Antibody substitutions against an RNA-binding S4 domain-containing protein

The target is an RNA-binding S4 domain-containing protein from Gammaproteobacteria: MAQNTNVTITGEYIELNKLLKFESLVDSGGHAKQVIADGLVFVNGEVATQTRKKIINGDVVEFNGEYLRIHAN

The starting antibody Fv, numbered sequentially along each chain: VH: QVQLQQSGAEVKKPGESLKISCEASGYTFTFYSIGWVRQMPGKGLEWMGIIRIYNSDTRYSPPFQGQVTITADRSITTAYLEWSSLKASDTAMYYCARSKSYDGASGLDPWGQGTLVTVSS VL: DIQMTQSPDSLAVSLGERATINCESSQTLYFEIFKKYYLAWYQQKPGQPPKLLISWASNRASGVPDRFSGSGSGTSFTLTISSLQAEDVAVYYCQQSGSGTITFGQGTRLEIK

The predicted pose of the binder on its target:
Amino acid sequence: MAQNTNVTITGEYIELNKLLKFESLVDSGGHAKQVIADGLVFVNGEVATQTRKKIINGDVVEFNGEYLRIHAN
Amino acid sequence: QVQLQQSGAEVKKPGESLKISCEASGYTFTFYSIGWVRQMPGKGLEWMGIIRIYNSDTRYSPPFQGQVTITADRSITTAYLEWSSLKASDTAMYYCARSKSYDGASGLDPWGQGTLVTVSS
Amino acid sequence: DIQMTQSPDSLAVSLGERATINCESSQTLYFEIFKKYYLAWYQQKPGQPPKLLISWASNRASGVPDRFSGSGSGTSFTLTISSLQAEDVAVYYCQQSGSGTITFGQGTRLEIK
Repeated sequence: MAQNTNVTITGEYIELNKLLKFESLVDSGGHAKQVIADGLVFVNGEVATQTRKKIINGDVVEFNGEYLRIHAN
Repeated sequence: QVQLQQSGAEVKKPGESLKISCEASGYTFTFYSIGWVRQMPGKGLEWMGIIRIYNSDTRYSPPFQGQVTITADRSITTAYLEWSSLKASDTAMYYCARSKSYDGASGLDPWGQGTLVTVSS
Repeated sequence: DIQMTQSPDSLAVSLGERATINCESSQTLYFEIFKKYYLAWYQQKPGQPPKLLISWASNRASGVPDRFSGSGSGTSFTLTISSLQAEDVAVYYCQQSGSGTITFGQGTRLEIK
């Protein structure tokens, strides 16, 4: 079964690189940039190529088997 | 050139321990997972398990849980498959393969060349 | 565990003809959270490790010739080789991923008729 984590963000969006770091999926912003550039991160089923892509309510982000469901309050 | 280089063929006796290796090169090792697949002589592919390199999380296929140990050493970009006590039924070809995802969703690519393990009865 | 059954176990196809290999899963491979079919196809030539051909049921891996295509939905999937070449002699495996573990089909041996 895919692992699901619900992530609550406090603003309208979070940048993809910051989301990965905030969820401790990478060690640094540099690692976040690298994994995104390498095509290892998917947003809503499609590879994400923009390091600072705006991730909003309802988005699903996947990296290395971790699935993040985004919820804005 | 992304490459997985496996250790050489092994001939062992039942009850002996064994640790085979899978050395990765040409990519950032910690961004990926490494899986292991068994192929018994003349048979199909069997999933054994996987390690997420970044945090060393491991998951085993049920028949292999408690039968083998999957580890990795990030400092030499190498994954391992280990038996504490081999059985004759462990005679097989063993492949490592890289995965973008710990769940294998993107498929396995590339594969190592394989390590033939022969355990004489 | 999701069981994967391939058919036929073996087939012989003339050069230039279409080869079709089927894979049936015991449960749907559609995963709603990501809206993808978690199915892959591999080719294993004699004496070689497997090679990824198709991921997510229909996405060709880099470097895989256009004659290879994947299709299907739910529990039923097909690998098609539109015009068989001599180098396509191999055993083909389907693979599911996302049920908590990976499972391979038993394999289909493809030969030249």

All structures and outcomes here come from computation, not from experiment.

1. The first candidate is light-chain I33L + G100N. Ile33 rests against target Asn4, Val60, Tyr67 and Arg69, while Gly100 grazes target Met1. The pair is predicted to improve binding and becomes the baseline. Leu33 keeps all but Asn4, and Asn100 hydrogen-bonds to the Met1 backbone. That bond or leucine's shape may help, although hydrogen bonds elsewhere disappear.

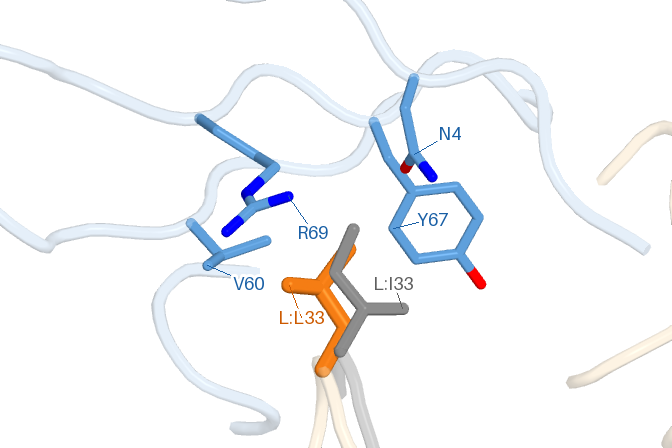
Light-chain I33L beside target Asn4, Val60, Tyr67 and Arg69, with old side chains gray, new ones orange and the target blue. The close-ups each come from a single predicted structure, whose polar contacts are dashed; the discussion ignores those that don't recur across predictions.

2. Next comes heavy-chain F31Y + R52Y. Phe31 contacts target His31, Gln34, Val35 and Leu40; Arg52 forms a salt bridge with target Glu66 and hydrogen-bonds to Gln3 and the Asn64 backbone. Predicted affinity is lower. The antibody shifts, Tyr31 leaves Val35 and Leu40, and Tyr52 moves to target Leu25 and His31. Losing hydrophobic contact and a charge pair probably both matter.

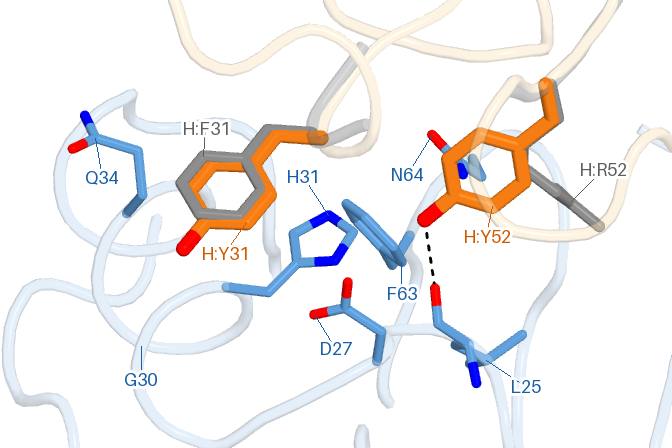
Heavy-chain F31Y + R52Y, overlaid, near target Leu25, His31, Gln34 and Asn64.

3. Heavy-chain Y102W + light-chain L33I alters Tyr102, whose backbone hydrogen-bonds to target Asn64, and Leu33, which meets target Val60, Tyr67 and Arg69. Predicted affinity is much lower. Trp102 loses the bond, and Ile33 trades Tyr67 for Asn4. The larger ring may displace its loop, though the substitutions are not separated.

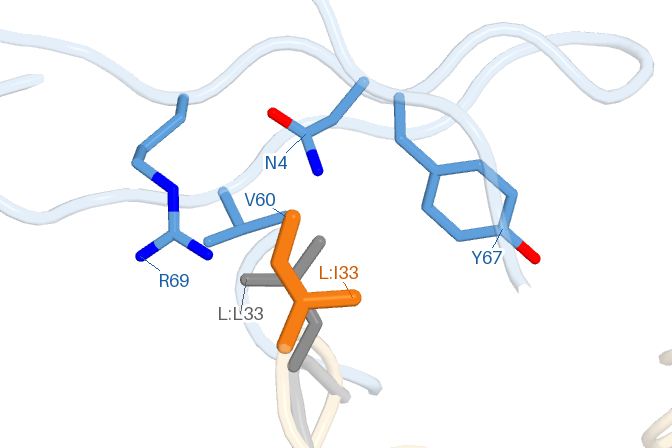
Light-chain L33I among target Asn4, Val60, Tyr67 and Arg69.

4. Heavy-chain R52A + light-chain L33A + S99K changes the partner of target Glu66, the leucine against target Val60, and a serine brushing target Met1. This is predicted to impair binding severely. Both alanines make only faint contact, and Lys99 finds no lasting partner. Shortening the side chains likely sacrifices both charge pairing and packing.

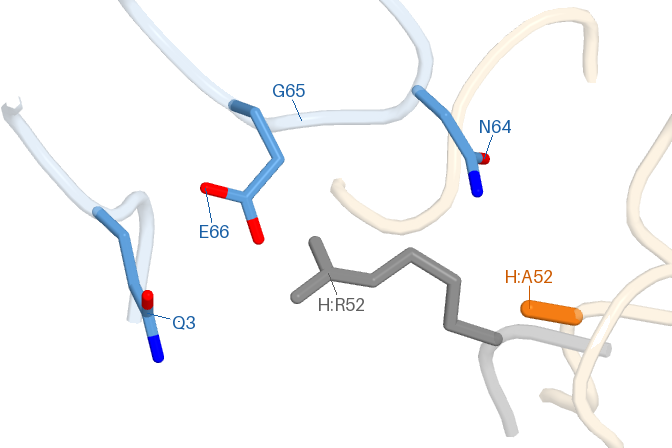
Heavy-chain R52A near target Gln3, Asn64 and Glu66.

5. In heavy-chain R52Y + light-chain F34Y, Arg52 changes along with Phe34, which nestles among target Phe42, Asn44, Gly45, Val60, Glu62 and Tyr67. Predicted affinity is far lower, and no reliable binding arrangement emerges. Tyrosine cannot replace arginine's charge, and an added hydroxyl might crowd Phe34's site, but both ideas are conjecture.

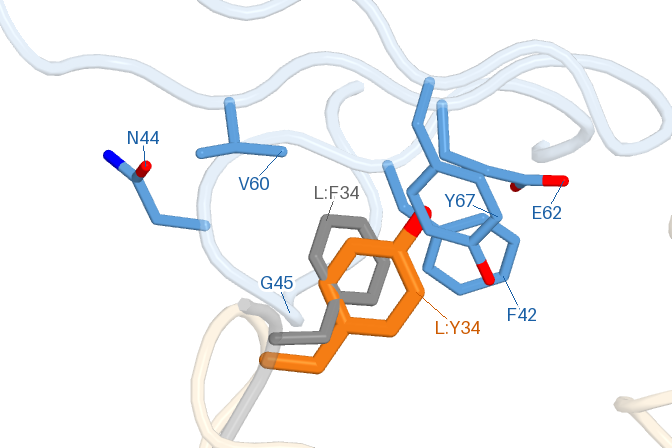
Light-chain F34Y, overlaid, among target Phe42, Val60, Glu62 and Tyr67.

6. Heavy-chain R52Y + light-chain G98S replaces the same arginine and a glycine lightly touching target Met1. The candidate is predicted to impair binding. Tyr52 lies against target Asn64 without arginine's polar bonds, and Ser98 has no stable contact. Heavy-chain Phe31 and Ser33 also lose their bonds to Asn64, suggesting that Arg52 helps position its neighbors.

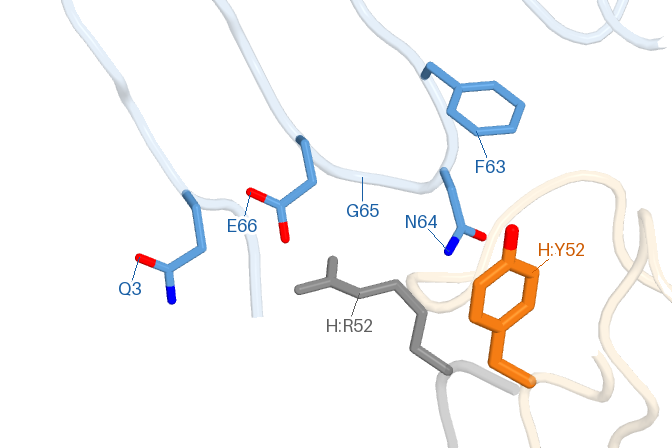
Heavy-chain R52Y beside target Asn64 and Glu66.

7. The next candidate is heavy-chain D103L + light-chain F31Y + L33G. Asp103 hydrogen-bonds to target Tyr67, which Phe31 and Leu33 also touch; Phe31 additionally reaches target Met1 and Ala2. Predicted affinity is sharply lower. Leu103 meets Ala2, Tyr31 bonds to target Asn4 and Arg69, and Gly33 offers little contact. The new bonds apparently cannot repay the losses around Tyr67.

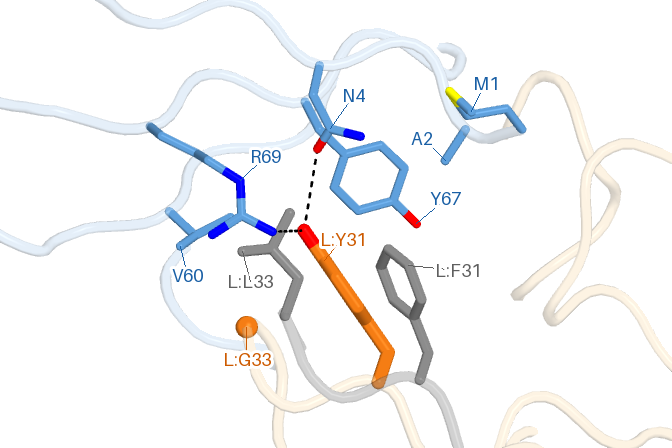
Light-chain F31Y + L33G near target Asn4, Val60, Tyr67 and Arg69.

8. Heavy-chain R52H + light-chain F31L + L33F changes the arginine at target Glu66 and the two hydrophobic residues against target Tyr67. The set is predicted to impair binding greatly, and the complex cannot be modelled with confidence. Histidine is shorter than arginine and mostly neutral, so it may fail to pair with Glu66; the light-chain effects remain unclear.

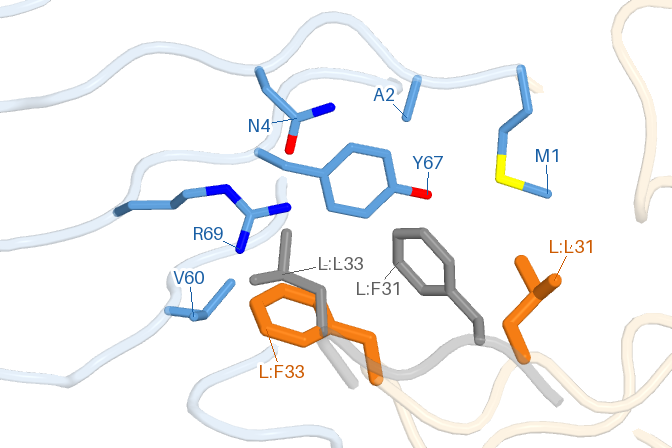
Light-chain F31L + L33F near target Ala2, Val60 and Tyr67.

9. Now consider heavy-chain K100R + A105S + D109A. Lys100 lies against target Leu40, Ala105 skims target Tyr67, and Asp109 has no regular target contact. Predicted affinity is higher, and all three join the baseline. Arg100 keeps Leu40, hydrogen-bonds to its backbone, touches target Phe42 and forms a salt bridge with target Glu62. Ser105 and Ala109 add no contacts. Arginine's broad, flat guanidinium group plausibly explains the gain, although K100R is never tested alone.

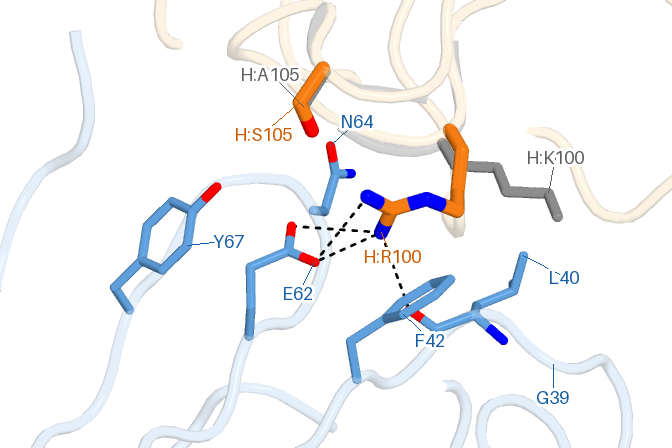
Heavy-chain K100R + A105S near target Leu40, Phe42, Glu62 and Tyr67.

10. Heavy-chain R100Y + light-chain F31L replaces that new arginine and the ring against target Ala2 and Tyr67. Predicted affinity is much lower, with no dependable placement of the antibody. Tyrosine cannot form the salt bridge to target Glu62, a possible cause, though F31L may contribute.

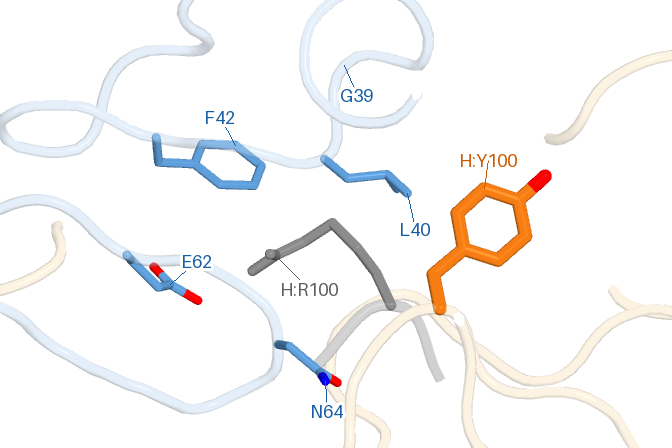
Heavy-chain R100Y beside target Leu40, Phe42 and Glu62.

11. Heavy-chain F31L + light-chain F34W changes two rings: Phe31 against target Gln34, Val35 and Leu40, and Phe34 between target Phe42, Val60 and Tyr67. Together they are predicted to impair binding heavily, leaving the arrangement uncertain. Leucine may cover too little surface, or tryptophan may need too much room.

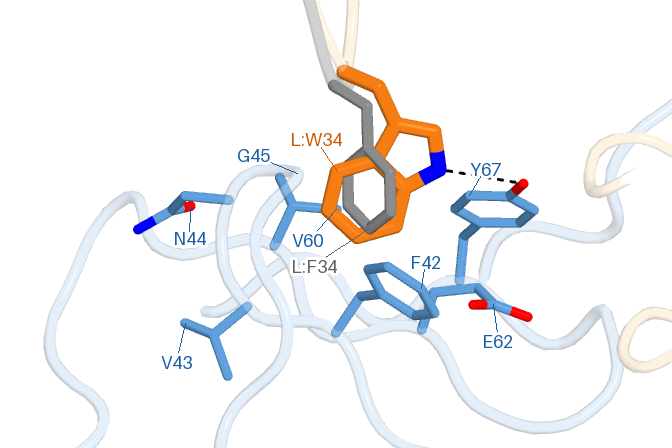
Light-chain F34W among target Phe42, Val60 and Tyr67.

12. With heavy-chain D103F + light-chain I102A, the residues replaced are Asp103, bonded to target Tyr67 but near the like-charged target Glu62, and Ile102, which has no lasting target contact. Predicted affinity is far lower, and no trustworthy complex results. Like leucine earlier, phenylalanine cannot keep the hydrogen bond, which may outweigh any relief of repulsion. Ala102 could also act indirectly.

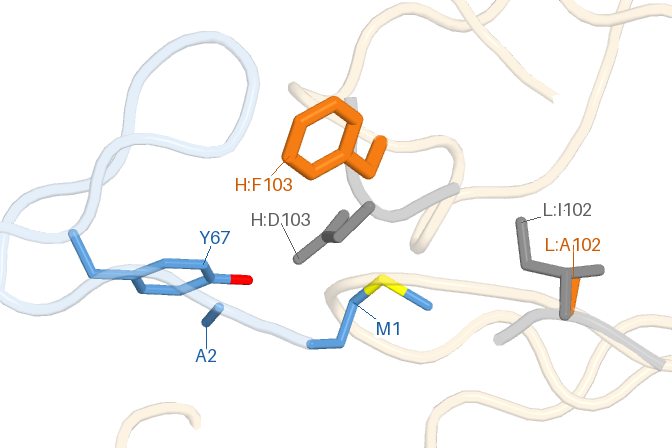
Heavy-chain D103F + light-chain I102A, overlaid, near target Met1, Ala2 and Tyr67.

13. Heavy-chain S33T + Y54H alters Ser33, which hydrogen-bonds to target Asn64, and Tyr54, which bonds to the backbone of target Ser24. The pair is predicted to impair binding substantially. Both bonds vanish, leaving glancing contacts. Threonine's methyl group may misalign its hydroxyl, and histidine may lack tyrosine's reach.

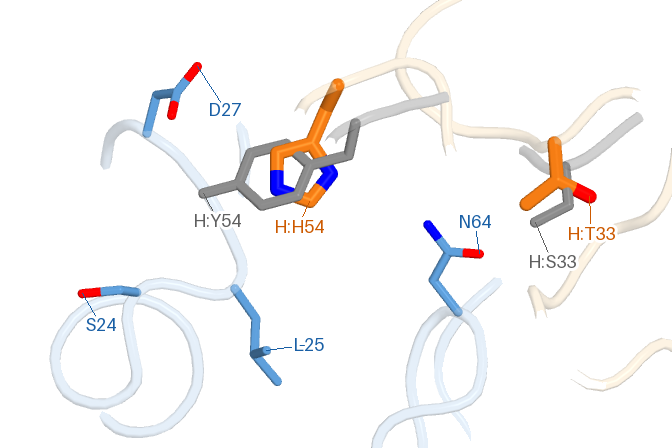
Heavy-chain S33T + Y54H near target Ser24, Leu25 and Asn64.

14. Light-chain G98L + N100G changes Gly98, now without a regular target contact, and Asn100, which touches target Met1 and bonds to its backbone. This is predicted to improve binding and becomes the baseline. Leu98 only brushes target Met1 and Ala2, and the Asn100 bond is gone. Heavy-chain Tyr54 gains contact with target Asp27, while heavy-chain Ser101 loses hydrogen bonds. The contacts do not readily explain the gain.

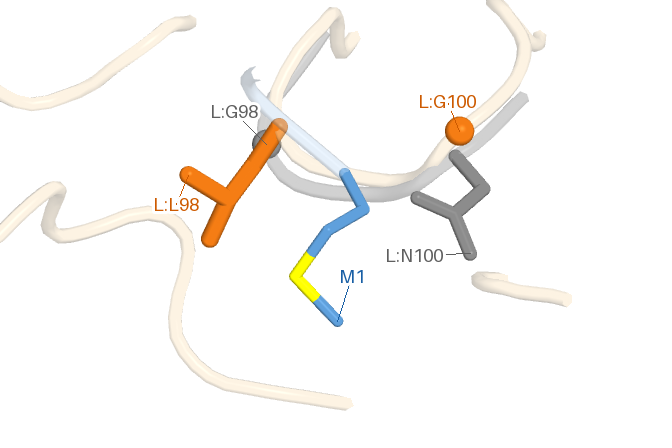
Light-chain G98L + N100G beside target Met1.

15. In light-chain K36T + S99L, the outgoing Lys36 bonds to the backbone of target Gly45 and forms a salt bridge with target Glu46, while Ser99 bonds backbone to backbone with target Met1. Predicted affinity is markedly lower, and the binding geometry is unresolved. Short, neutral threonine probably cannot do lysine's job; Leu99's share is unknown.

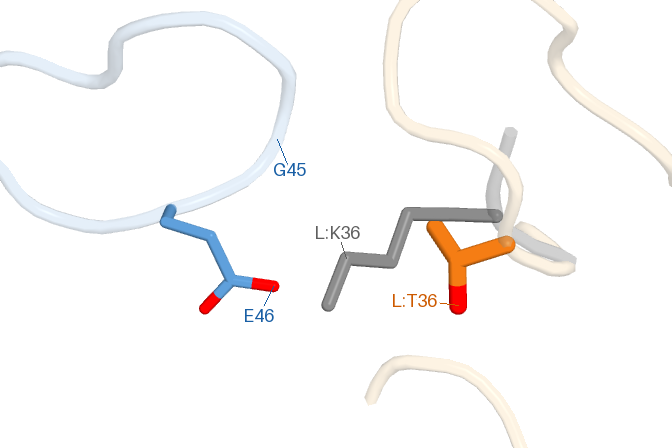
Light-chain K36T, overlaid, beside target Gly45 and Glu46.

16. Heavy-chain F31H + S33H + R52Q changes the ring over target His31, Gln34, Val35 and Leu40, the serine bonded to target Asn64, and the partner of target Glu66. The combination is predicted to impair binding strongly. Heavy-chain His31 keeps Val35 and Leu40 and bonds to target Asp38, and His33 still bonds to Asn64, but Gln52 only grazes it. The missing salt bridge is a likely contributor.

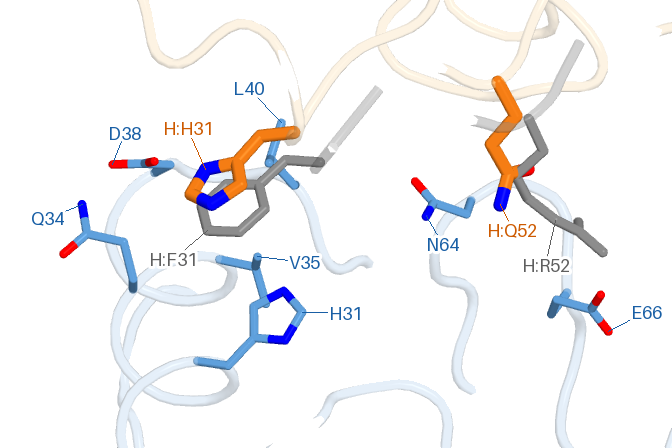
Heavy-chain F31H + R52Q near target Val35, Asp38, Asn64 and Glu66.

Candidate 14 is the best overall, with a confidently modelled interface and much higher predicted affinity than the start. It carries heavy-chain K100R + A105S + D109A and light-chain I33L + G98L: VH: QVQLQQSGAEVKKPGESLKISCEASGYTFTFYSIGWVRQMPGKGLEWMGIIRIYNSDTRYSPPFQGQVTITADRSITTAYLEWSSLKASDTAMYYCARSRSYDGSSGLAPWGQGTLVTVSS VL: DIQMTQSPDSLAVSLGERATINCESSQTLYFELFKKYYLAWYQQKPGQPPKLLISWASNRASGVPDRFSGSGSGTSFTLTISSLQAEDVAVYYCQQSLSGTITFGQGTRLEIK

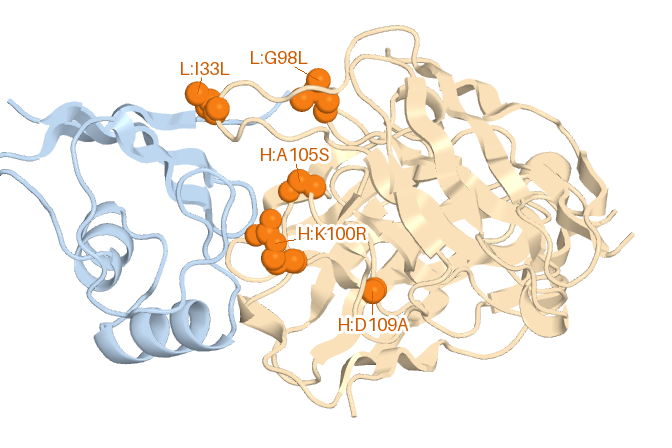
The final complex, with the target pale blue, the antibody pale orange and side chains differing from the start as orange spheres.

The predictions favor positive side chains facing the target's glutamates: heavy-chain Arg52 at Glu66, heavy-chain Arg100 at Glu62 and light-chain Lys36 at Glu46. They favor well-fitted hydrophobic residues, with heavy-chain Phe31 over target Val35 and Leu40, light-chain Phe34 between target Phe42, Val60 and Tyr67, light-chain Phe31 against Tyr67, and light-chain Leu33 against Val60. Hydrogen bonds complete the interface: heavy-chain Ser33 and the Tyr102 backbone to target Asn64, heavy-chain Tyr54 to target Asp27, and heavy-chain Asp103 to target Tyr67.

The predictions argue against neutralizing those positive charges, resizing the rings, shrinking light-chain Leu33 or making heavy-chain Asp103 hydrophobic. Because every candidate combines substitutions, each single-position preference remains an inference.